# Substitutions in a minibinder against a DUF4327 family protein

The target is a DUF4327 family protein from Oscillatoriophycideae.

Target sequence: MKSTQYSLTVIQAQVYQLVHEGIVSREQRIYTLWKHMSAWEWCRIEQELEKSNFLLRDCIGDLIGWEG

Starting binder sequence: FDAKKMVRDSLREIAREYGSKKAARIARMHSRKFNVMVSEEEAKGMMSEETAKEIVAMAMRSALRFIRDADIPDNED

The two are predicted to dock like this:
Amino acid sequence: MKSTQYSLTVIQAQVYQLVHEGIVSREQRIYTLWKHMSAWEWCRIEQELEKSNFLLRDCIGDLIGWEG
Amino acid sequence: FDAKKMVRDSLREIAREYGSKKAARIARMHSRKFNVMVSEEEAKGMMSEETAKEIVAMAMRSALRFIRDADIPDNED
Repeated sequence: MKSTQYSLTVIQAQVYQLVHEGIVSREQRIYTLWKHMSAWEWCRIEQELEKSNFLLRDCIGDLIGWEG
Repeated sequence: FDAKKMVRDSLREIAREYGSKKAARIARMHSRKFNVMVSEEEAKGMMSEETAKEIVAMAMRSALRFIRDADIPDNED
């Protein structure tokens, strides 16, 4: 059973790893993360992103920081 | 009750209400993803009408958020 594991810091680390692996890039929109997650994961993450005032059309770089 | 039908019908209603190709695409995307979620809960023996209603609510919330926030291109029509 899933435990509480979704905070903004955890989400940022997960997304950073996806970028590092080349699965997504900082230039892509946050909503593109959708296809790399289960429905359950997405709903949890989307709630945290909304609390932090991210829009789904914002860039992934806005979420994890621009380094390149 | 039929959880997959409940999810599908709710998402189709959203797509019809907004009436755009963008909304229709979002509804299809959500139907596919949440259909998997329904199948997983059914396989675990965890599906109840209450759980189905929760899944519908989650799917509708996500779809409305996509319609509001995502810049997925509309079709040319």

All structures and effects on binding described here are computed predictions, not measurements.

## p.Lys33Val

The p.Lys33Val variant of the binder is predicted to lose affinity. In helix 2, binder Lys33 hydrogen-bonds to the backbone of target Trp34 and Met37. Valine still touches target Trp34 and Ala39, but its side chain cannot donate those bonds, which probably explains the loss. The starting design remains the reference, the running best on which each candidate is built.

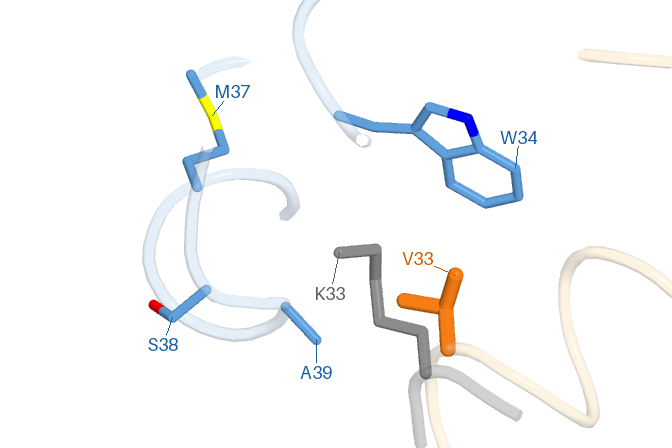
Binder p.Lys33Val, with the old side chain in gray, the new one in orange and target Trp34, Met37, Ser38 and Ala39 in blue. Throughout, dashed lines are the polar contacts of just the one model drawn; the text goes by what most predictions agree on, which may be fewer bonds.

## p.Asp69Met

Following p.Asp69Met, the complex shows impaired predicted binding. Asp69, at the end of binder helix 3, meets target Leu55 and Leu56 and hydrogen-bonds through its backbone to target Arg57. Methionine loses that bond and reaches target Tyr31, apparently displacing the next loop: binder Ala70 and Ile72 leave Tyr31, and binder Asp71 loses its salt bridge to target Arg29. The candidate is dropped.

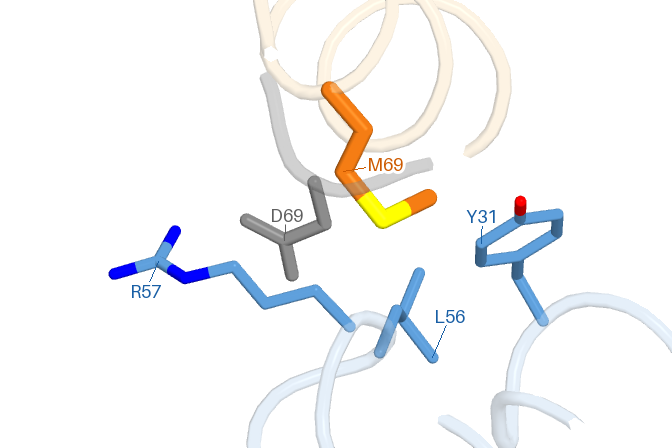
Binder p.Asp69Met near target Tyr31, Leu56 and Arg57, with the old binder laid onto the new pose.

## p.Phe66Trp/p.Ile72Leu/p.Asp74Glu

Predicted affinity for the p.Phe66Trp/p.Ile72Leu/p.Asp74Glu variant goes up, and it becomes the reference. In helix 3, binder Trp66 keeps phenylalanine's contacts with target Tyr31, Trp34, Trp42 and Leu56, and its indole adds a hydrogen bond to target Glu46. Binder Ser62 switches its hydrogen bond from target Trp42 to Glu46. In the binder's loop, Leu72 still meets target Tyr31, while position 74 stays free. Trp66 is a plausible contributor, but its effect is not isolated.

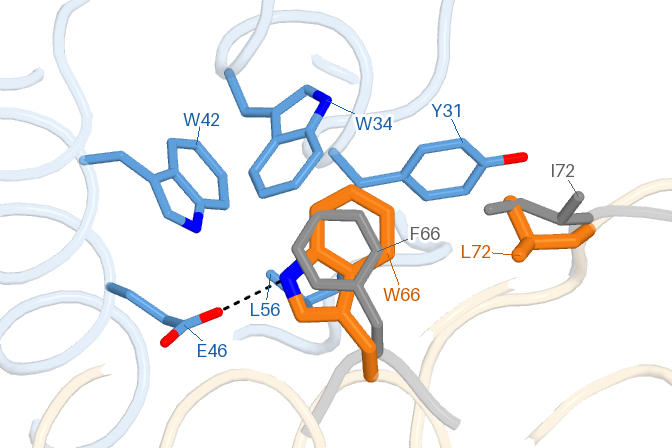
Binder p.Phe66Trp/p.Ile72Leu with target Tyr31, Trp34, Trp42, Glu46 and Leu56.

## p.His30Tyr/p.Lys33Glu/p.Ala70Asp

With p.His30Tyr/p.Lys33Glu/p.Ala70Asp, the modelled complex seems far more loosely bound, and the reference stands. Beforehand, binder His30 and Lys33 lie against target Trp34, and binder Ala70 against target Tyr31. The candidate cannot be placed reliably, so its contacts are unknown. Glutamate cannot replace lysine as a donor to the target backbone, though either enlarged side chain at 30 or 70 could also be responsible.

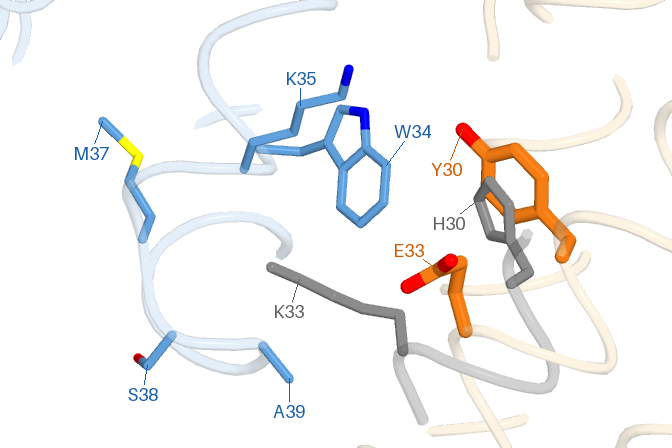
Binder p.His30Tyr/p.Lys33Glu beside target Trp34, Lys35, Met37 and Ala39.

## p.Met37Trp/p.Asp69Gln

The interaction between the target and the p.Met37Trp/p.Asp69Gln variant is predicted to benefit. In helix 2, binder Trp37 covers target Ala39 and Trp40 as methionine does, but offers a broader surface. Binder Gln69 adds contact with target Leu55 and hydrogen bonds to the backbone of target Leu56 and Arg57. Its amide can donate a bond where aspartate cannot, which may suit this target loop. Either substitution could drive the gain, and both enter the reference.

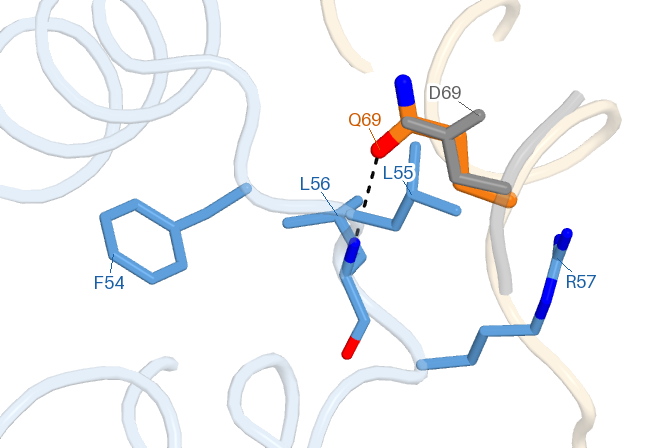
Binder p.Asp69Gln alongside target Phe54, Leu55, Leu56 and Arg57.

## p.Met29Gln/p.Met58Pro

The predicted binding outlook for p.Met29Gln/p.Met58Pro is likely neutral. Binder position 29 in helix 2 still touches target Trp34, and position 58 in helix 3 still touches target Cys43. Neither contact appears to require methionine, although proline generally strains a helix. The reference is unchanged.

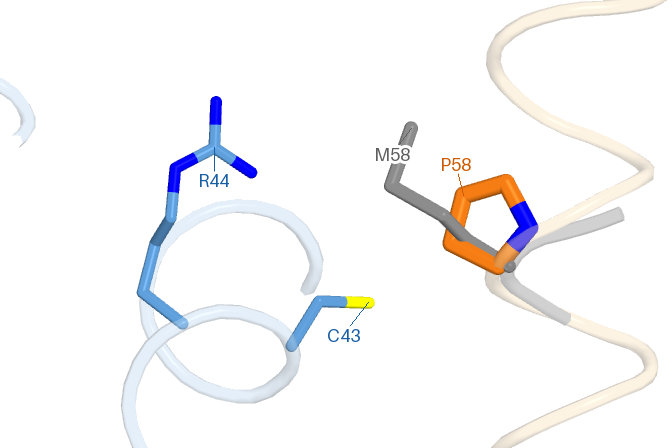
Binder p.Met58Pro near target Cys43 and Arg44.

## p.Met29Ile/p.Asp71Gln

The p.Met29Ile/p.Asp71Gln variant is expected to lose affinity and is not kept. Binder Ile29 preserves the contact with target Trp34. In the loop, binder Asp71 forms a salt bridge with target Arg29 and hydrogen-bonds to target Tyr31, whereas Gln71 retains only the contact with target Arg57. Losing the carboxylate is the likelier cause.

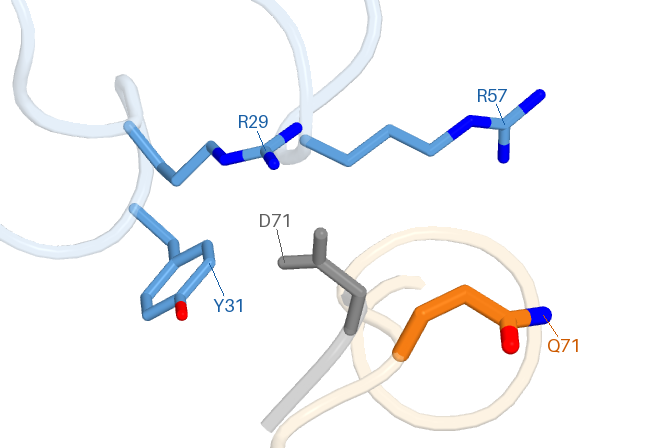
Binder p.Asp71Gln with target Arg29, Tyr31 and Arg57.

## p.Phe34Trp/p.Trp37Tyr/p.Trp66Leu

Following p.Phe34Trp/p.Trp37Tyr/p.Trp66Leu, the complex shows severely impaired predicted binding, so the reference stays. No trustworthy arrangement of the two chains emerges. Tryptophan may crowd the space binder Phe34 fills between target Trp34, Ala39 and Cys43. Tyrosine offers target Trp40 a smaller ring, and leucine cannot hydrogen-bond to target Glu46. These effects cannot be separated.

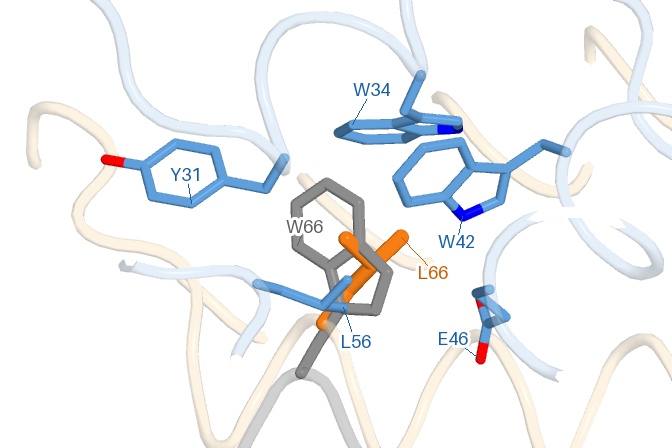
Binder p.Trp66Leu among target Tyr31, Trp34, Trp42, Glu46 and Leu56.

## p.Phe34Asn/p.Arg68Lys

Predicted affinity for the p.Phe34Asn/p.Arg68Lys variant goes down sharply. The small, polar binder Asn34 gives up target Trp34 and Cys43 and only grazes target Ala39, probably leaving a nonpolar patch unfilled. In helix 3, binder Arg68 hydrogen-bonds through its backbone to target Arg57, which Lys68 hardly reaches. Binder Gln69 and Asp71 also lose interactions with that arginine. Neither substitution is kept.

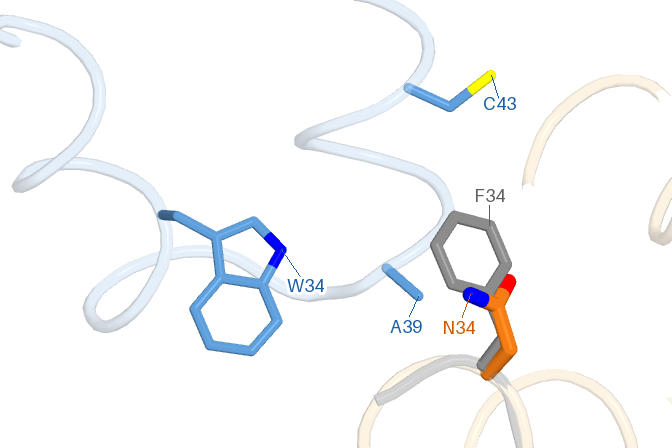
Binder p.Phe34Asn facing target Trp34, Ala39 and Cys43.

## p.Val36Gln

With p.Val36Gln, the modelled complex seems about as tightly bound. Neither side chain at this helix 2 position makes lasting contact with the target, which fits the result. A salt bridge appears between binder Arg61 and target Glu50 without evident benefit, and the reference keeps Val36.

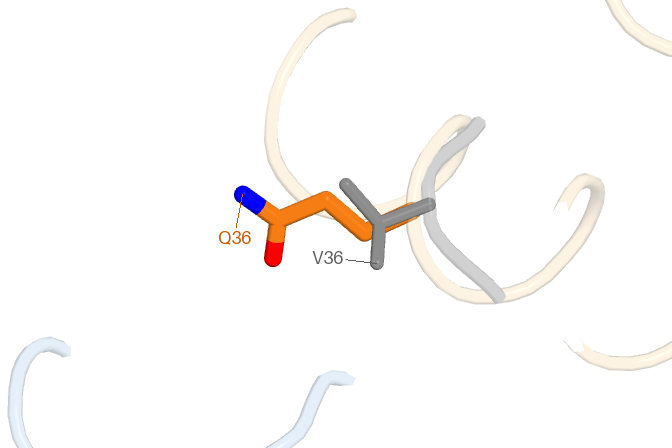
Binder p.Val36Gln, with no target residue close enough to draw.

## p.Ser62Glu

The interaction between the target and the p.Ser62Glu variant is predicted to suffer greatly. Binder Ser62 in helix 3 hydrogen-bonds to target Glu46. The candidate has no dependable bound structure, but a longer, negatively charged side chain would plausibly repel Glu46 and crowd the site. Serine stays.

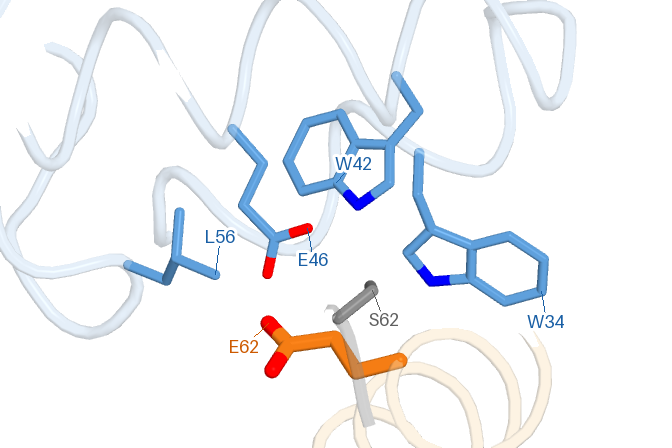
Binder p.Ser62Glu near target Trp34, Trp42, Glu46 and Leu56.

## p.Trp37Met/p.Trp66Phe

The computed binding outlook for p.Trp37Met/p.Trp66Phe is likely negative. Both binder positions revert to their starting residues and keep their nonpolar partners. However, binder Phe66 and Ser62 no longer hydrogen-bond to target Glu46, and binder Arg65 loses its salt bridge to target Glu50. At least one tryptophan therefore appears useful, and the reference retains both.

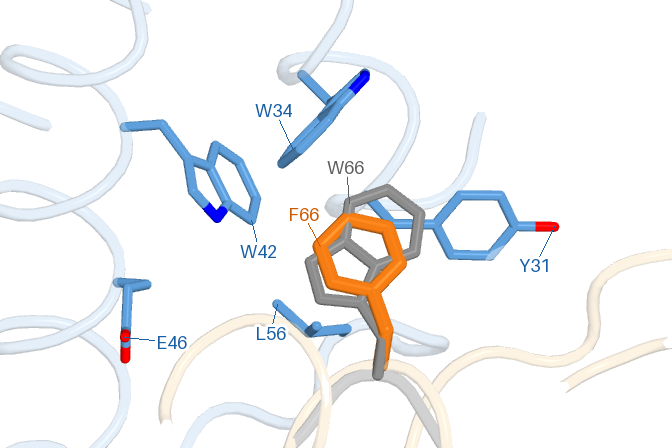
Binder p.Trp66Phe with target Tyr31, Trp34, Trp42, Glu46 and Leu56.

## p.Trp66Met/p.Gln69Glu

The p.Trp66Met/p.Gln69Glu variant is predicted to lose affinity and is set aside. Binder Met66 reaches target Trp34 and Trp42 but loses Tyr31, Leu56 and the bond to Glu46. Binder Glu69 keeps glutamine's contacts, although neighbouring Arg68 loses its backbone bond to target Arg57. Poorer filling of the aromatic site seems the simpler explanation, but the added charge may matter too.

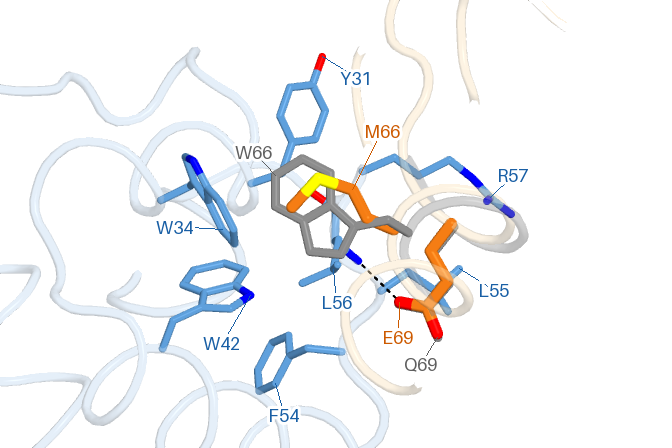
Binder p.Trp66Met/p.Gln69Glu among target Tyr31, Trp34, Trp42, Leu55, Leu56 and Arg57.

## p.Phe34Leu

Following p.Phe34Leu, the complex shows greatly impaired predicted binding. Binder Leu34 merely brushes target Ala39 and loses target Trp34 and Cys43, while binder Trp66 loses its bond to target Glu46. This lone substitution suggests that hydrophobicity is not enough here and that the reach and flat shape of the ring matter. The reference keeps phenylalanine.

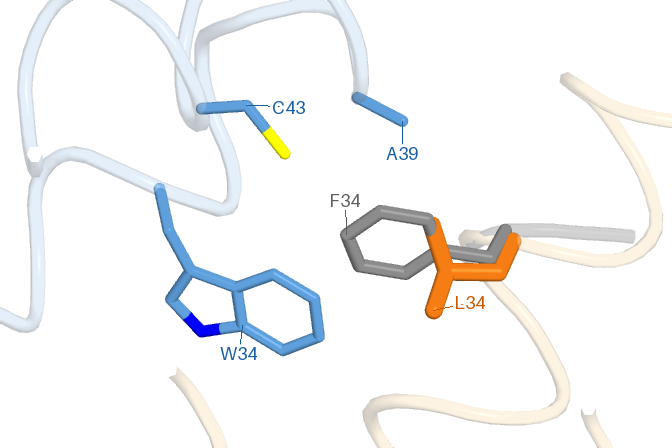
Binder p.Phe34Leu facing target Trp34, Ala39 and Cys43.

## p.Phe34Tyr/p.Trp37Met

Predicted affinity for the p.Phe34Tyr/p.Trp37Met variant goes down, leaving the reference unchanged. Binder Tyr34 holds on to target Cys43 but not Trp34 or Ala39, perhaps because its hydroxyl is awkward to accommodate. Binder Met37 still meets target Ala39 and Trp40, though its smaller surface may share in the loss.

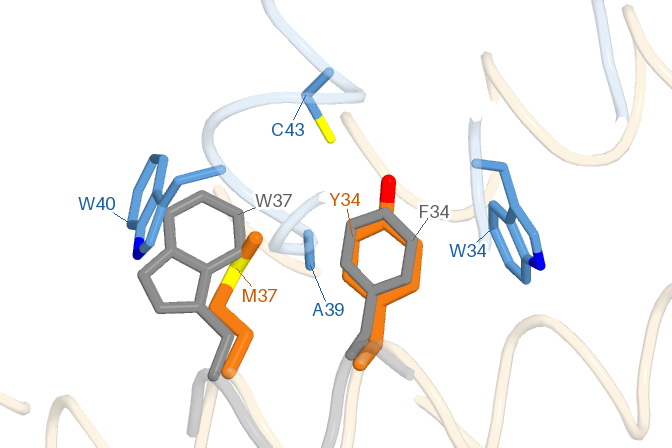
Binder p.Phe34Tyr/p.Trp37Met beside target Trp34, Ala39, Trp40 and Cys43.

## p.Trp66Phe/p.Ala70Gly

With p.Trp66Phe/p.Ala70Gly, the modelled complex seems more loosely bound. Binder Phe66 occupies the aromatic site without bonding to target Glu46. Binder Gly70, lacking alanine's methyl group, only skims target Tyr31 and Arg57, and binder Asp71 slips off Arg57. Both the missing bond and a more flexible loop could contribute. The candidate is dropped.

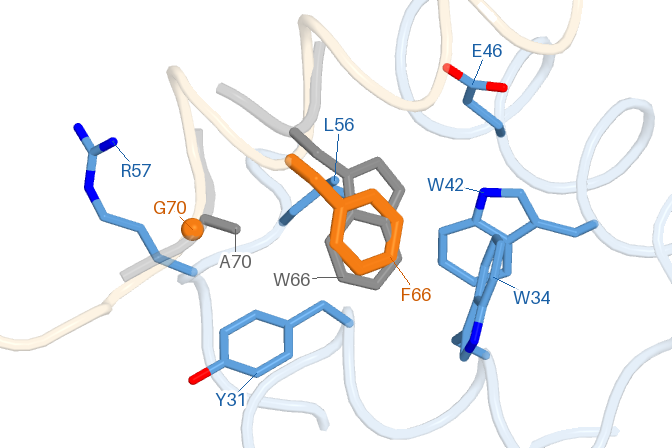
Binder p.Trp66Phe/p.Ala70Gly with target Tyr31, Trp34, Trp42, Glu46, Leu56 and Arg57.

## p.Phe34Tyr/p.Gln69Glu

The interaction between the target and the p.Phe34Tyr/p.Gln69Glu variant is expected to suffer. Here binder Tyr34 keeps all of phenylalanine's partners, so lost packing cannot be a general explanation for tyrosine, though burying its hydroxyl may be costly. Binder Glu69 loses the backbone-to-backbone bond with target Arg57, and binder Arg68 also loses its bond to that residue. Either substitution could be responsible, and neither is kept.

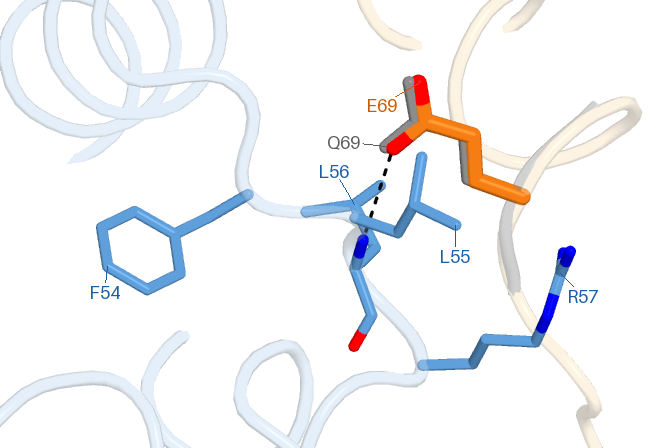
Binder p.Gln69Glu alongside target Phe54, Leu55, Leu56 and Arg57.

## p.Phe1Met

The predicted binding outlook for p.Phe1Met is likely positive, and this candidate becomes the reference. Neither residue at the binder's N terminus holds a contact with the target. Binder Arg65 gains packing against target Glu50, but the contacts do not explain how the substitution helps.

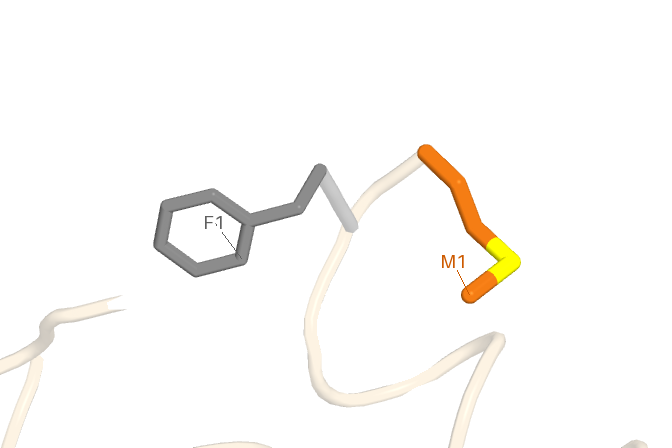
Binder p.Phe1Met, with the old binder laid onto the new pose and no target residue close enough to draw.

## p.Thr51Val

The p.Thr51Val variant is predicted to keep roughly the same affinity. In binder helix 3, neither threonine nor the similarly sized valine steadily engages the target. Binder Arg65 loses its packing against target Glu50, suggesting that this contact alone matters little. The reference keeps Thr51.

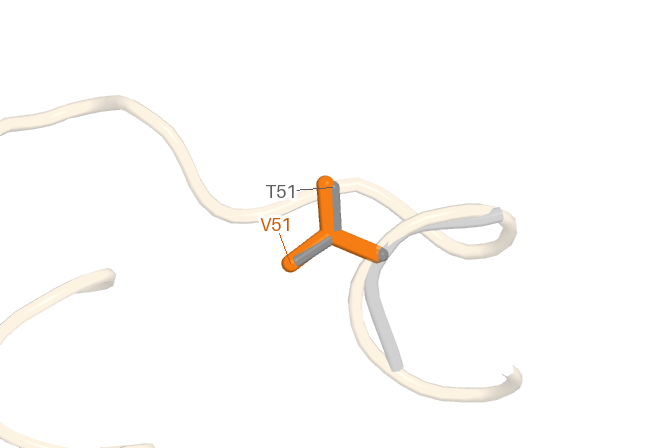
Binder p.Thr51Val, with no target residue near enough to show.

## Final design and target preferences

The best design carries p.Phe1Met/p.Met37Trp/p.Phe66Trp/p.Asp69Gln/p.Ile72Leu/p.Asp74Glu. Its predicted binding is far better than that of the starting design, and its interface is modelled with confidence.

Final binder sequence: MDAKKMVRDSLREIAREYGSKKAARIARMHSRKFNVWVSEEEAKGMMSEETAKEIVAMAMRSALRWIRQADLPENED

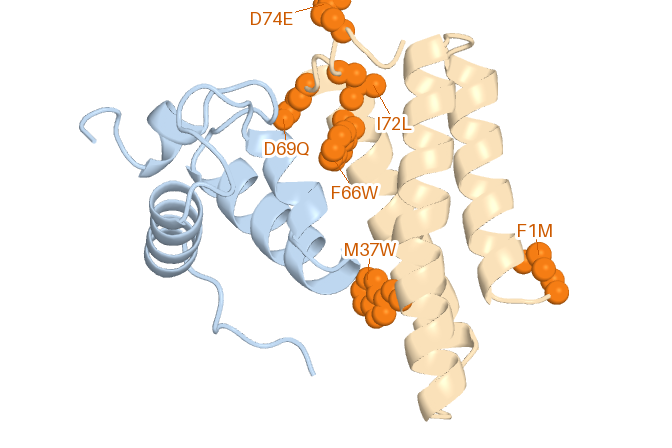
The final complex, with the target in pale blue, the binder in pale orange and side chains that differ from the start as orange spheres.

The predictions favor an aromatic core on the binder. Phenylalanine at 34 fits between target Trp34, Ala39 and Cys43. Tryptophan at 66 lies among target Tyr31, Trp34, Trp42 and Leu56 while bonding to Glu46, and tryptophan at 37 covers target Ala39 and Trp40, although neither tryptophan is tested alone.

Around that core, they favor matched polar groups: binder Lys33 and Gln69 as donors to the target backbone, a small Ser62 beside target Glu46, and an acidic Asp71 opposite target Arg29. Binder Arg61 and Arg65 complement the acidic patch at target Glu46 and Glu50, but are never varied. Binder positions 29, 36, 51 and 58 appear to tolerate some change.

The predictions argue most directly against leucine at binder position 34, glutamate at 62, valine at 33 and methionine at 69. Combined substitutions also caution against other replacements of binder Phe34, smaller side chains at 66, glutamate at 69, and disturbing Ala70 or Asp71 in the binder loop that rests on target Tyr31.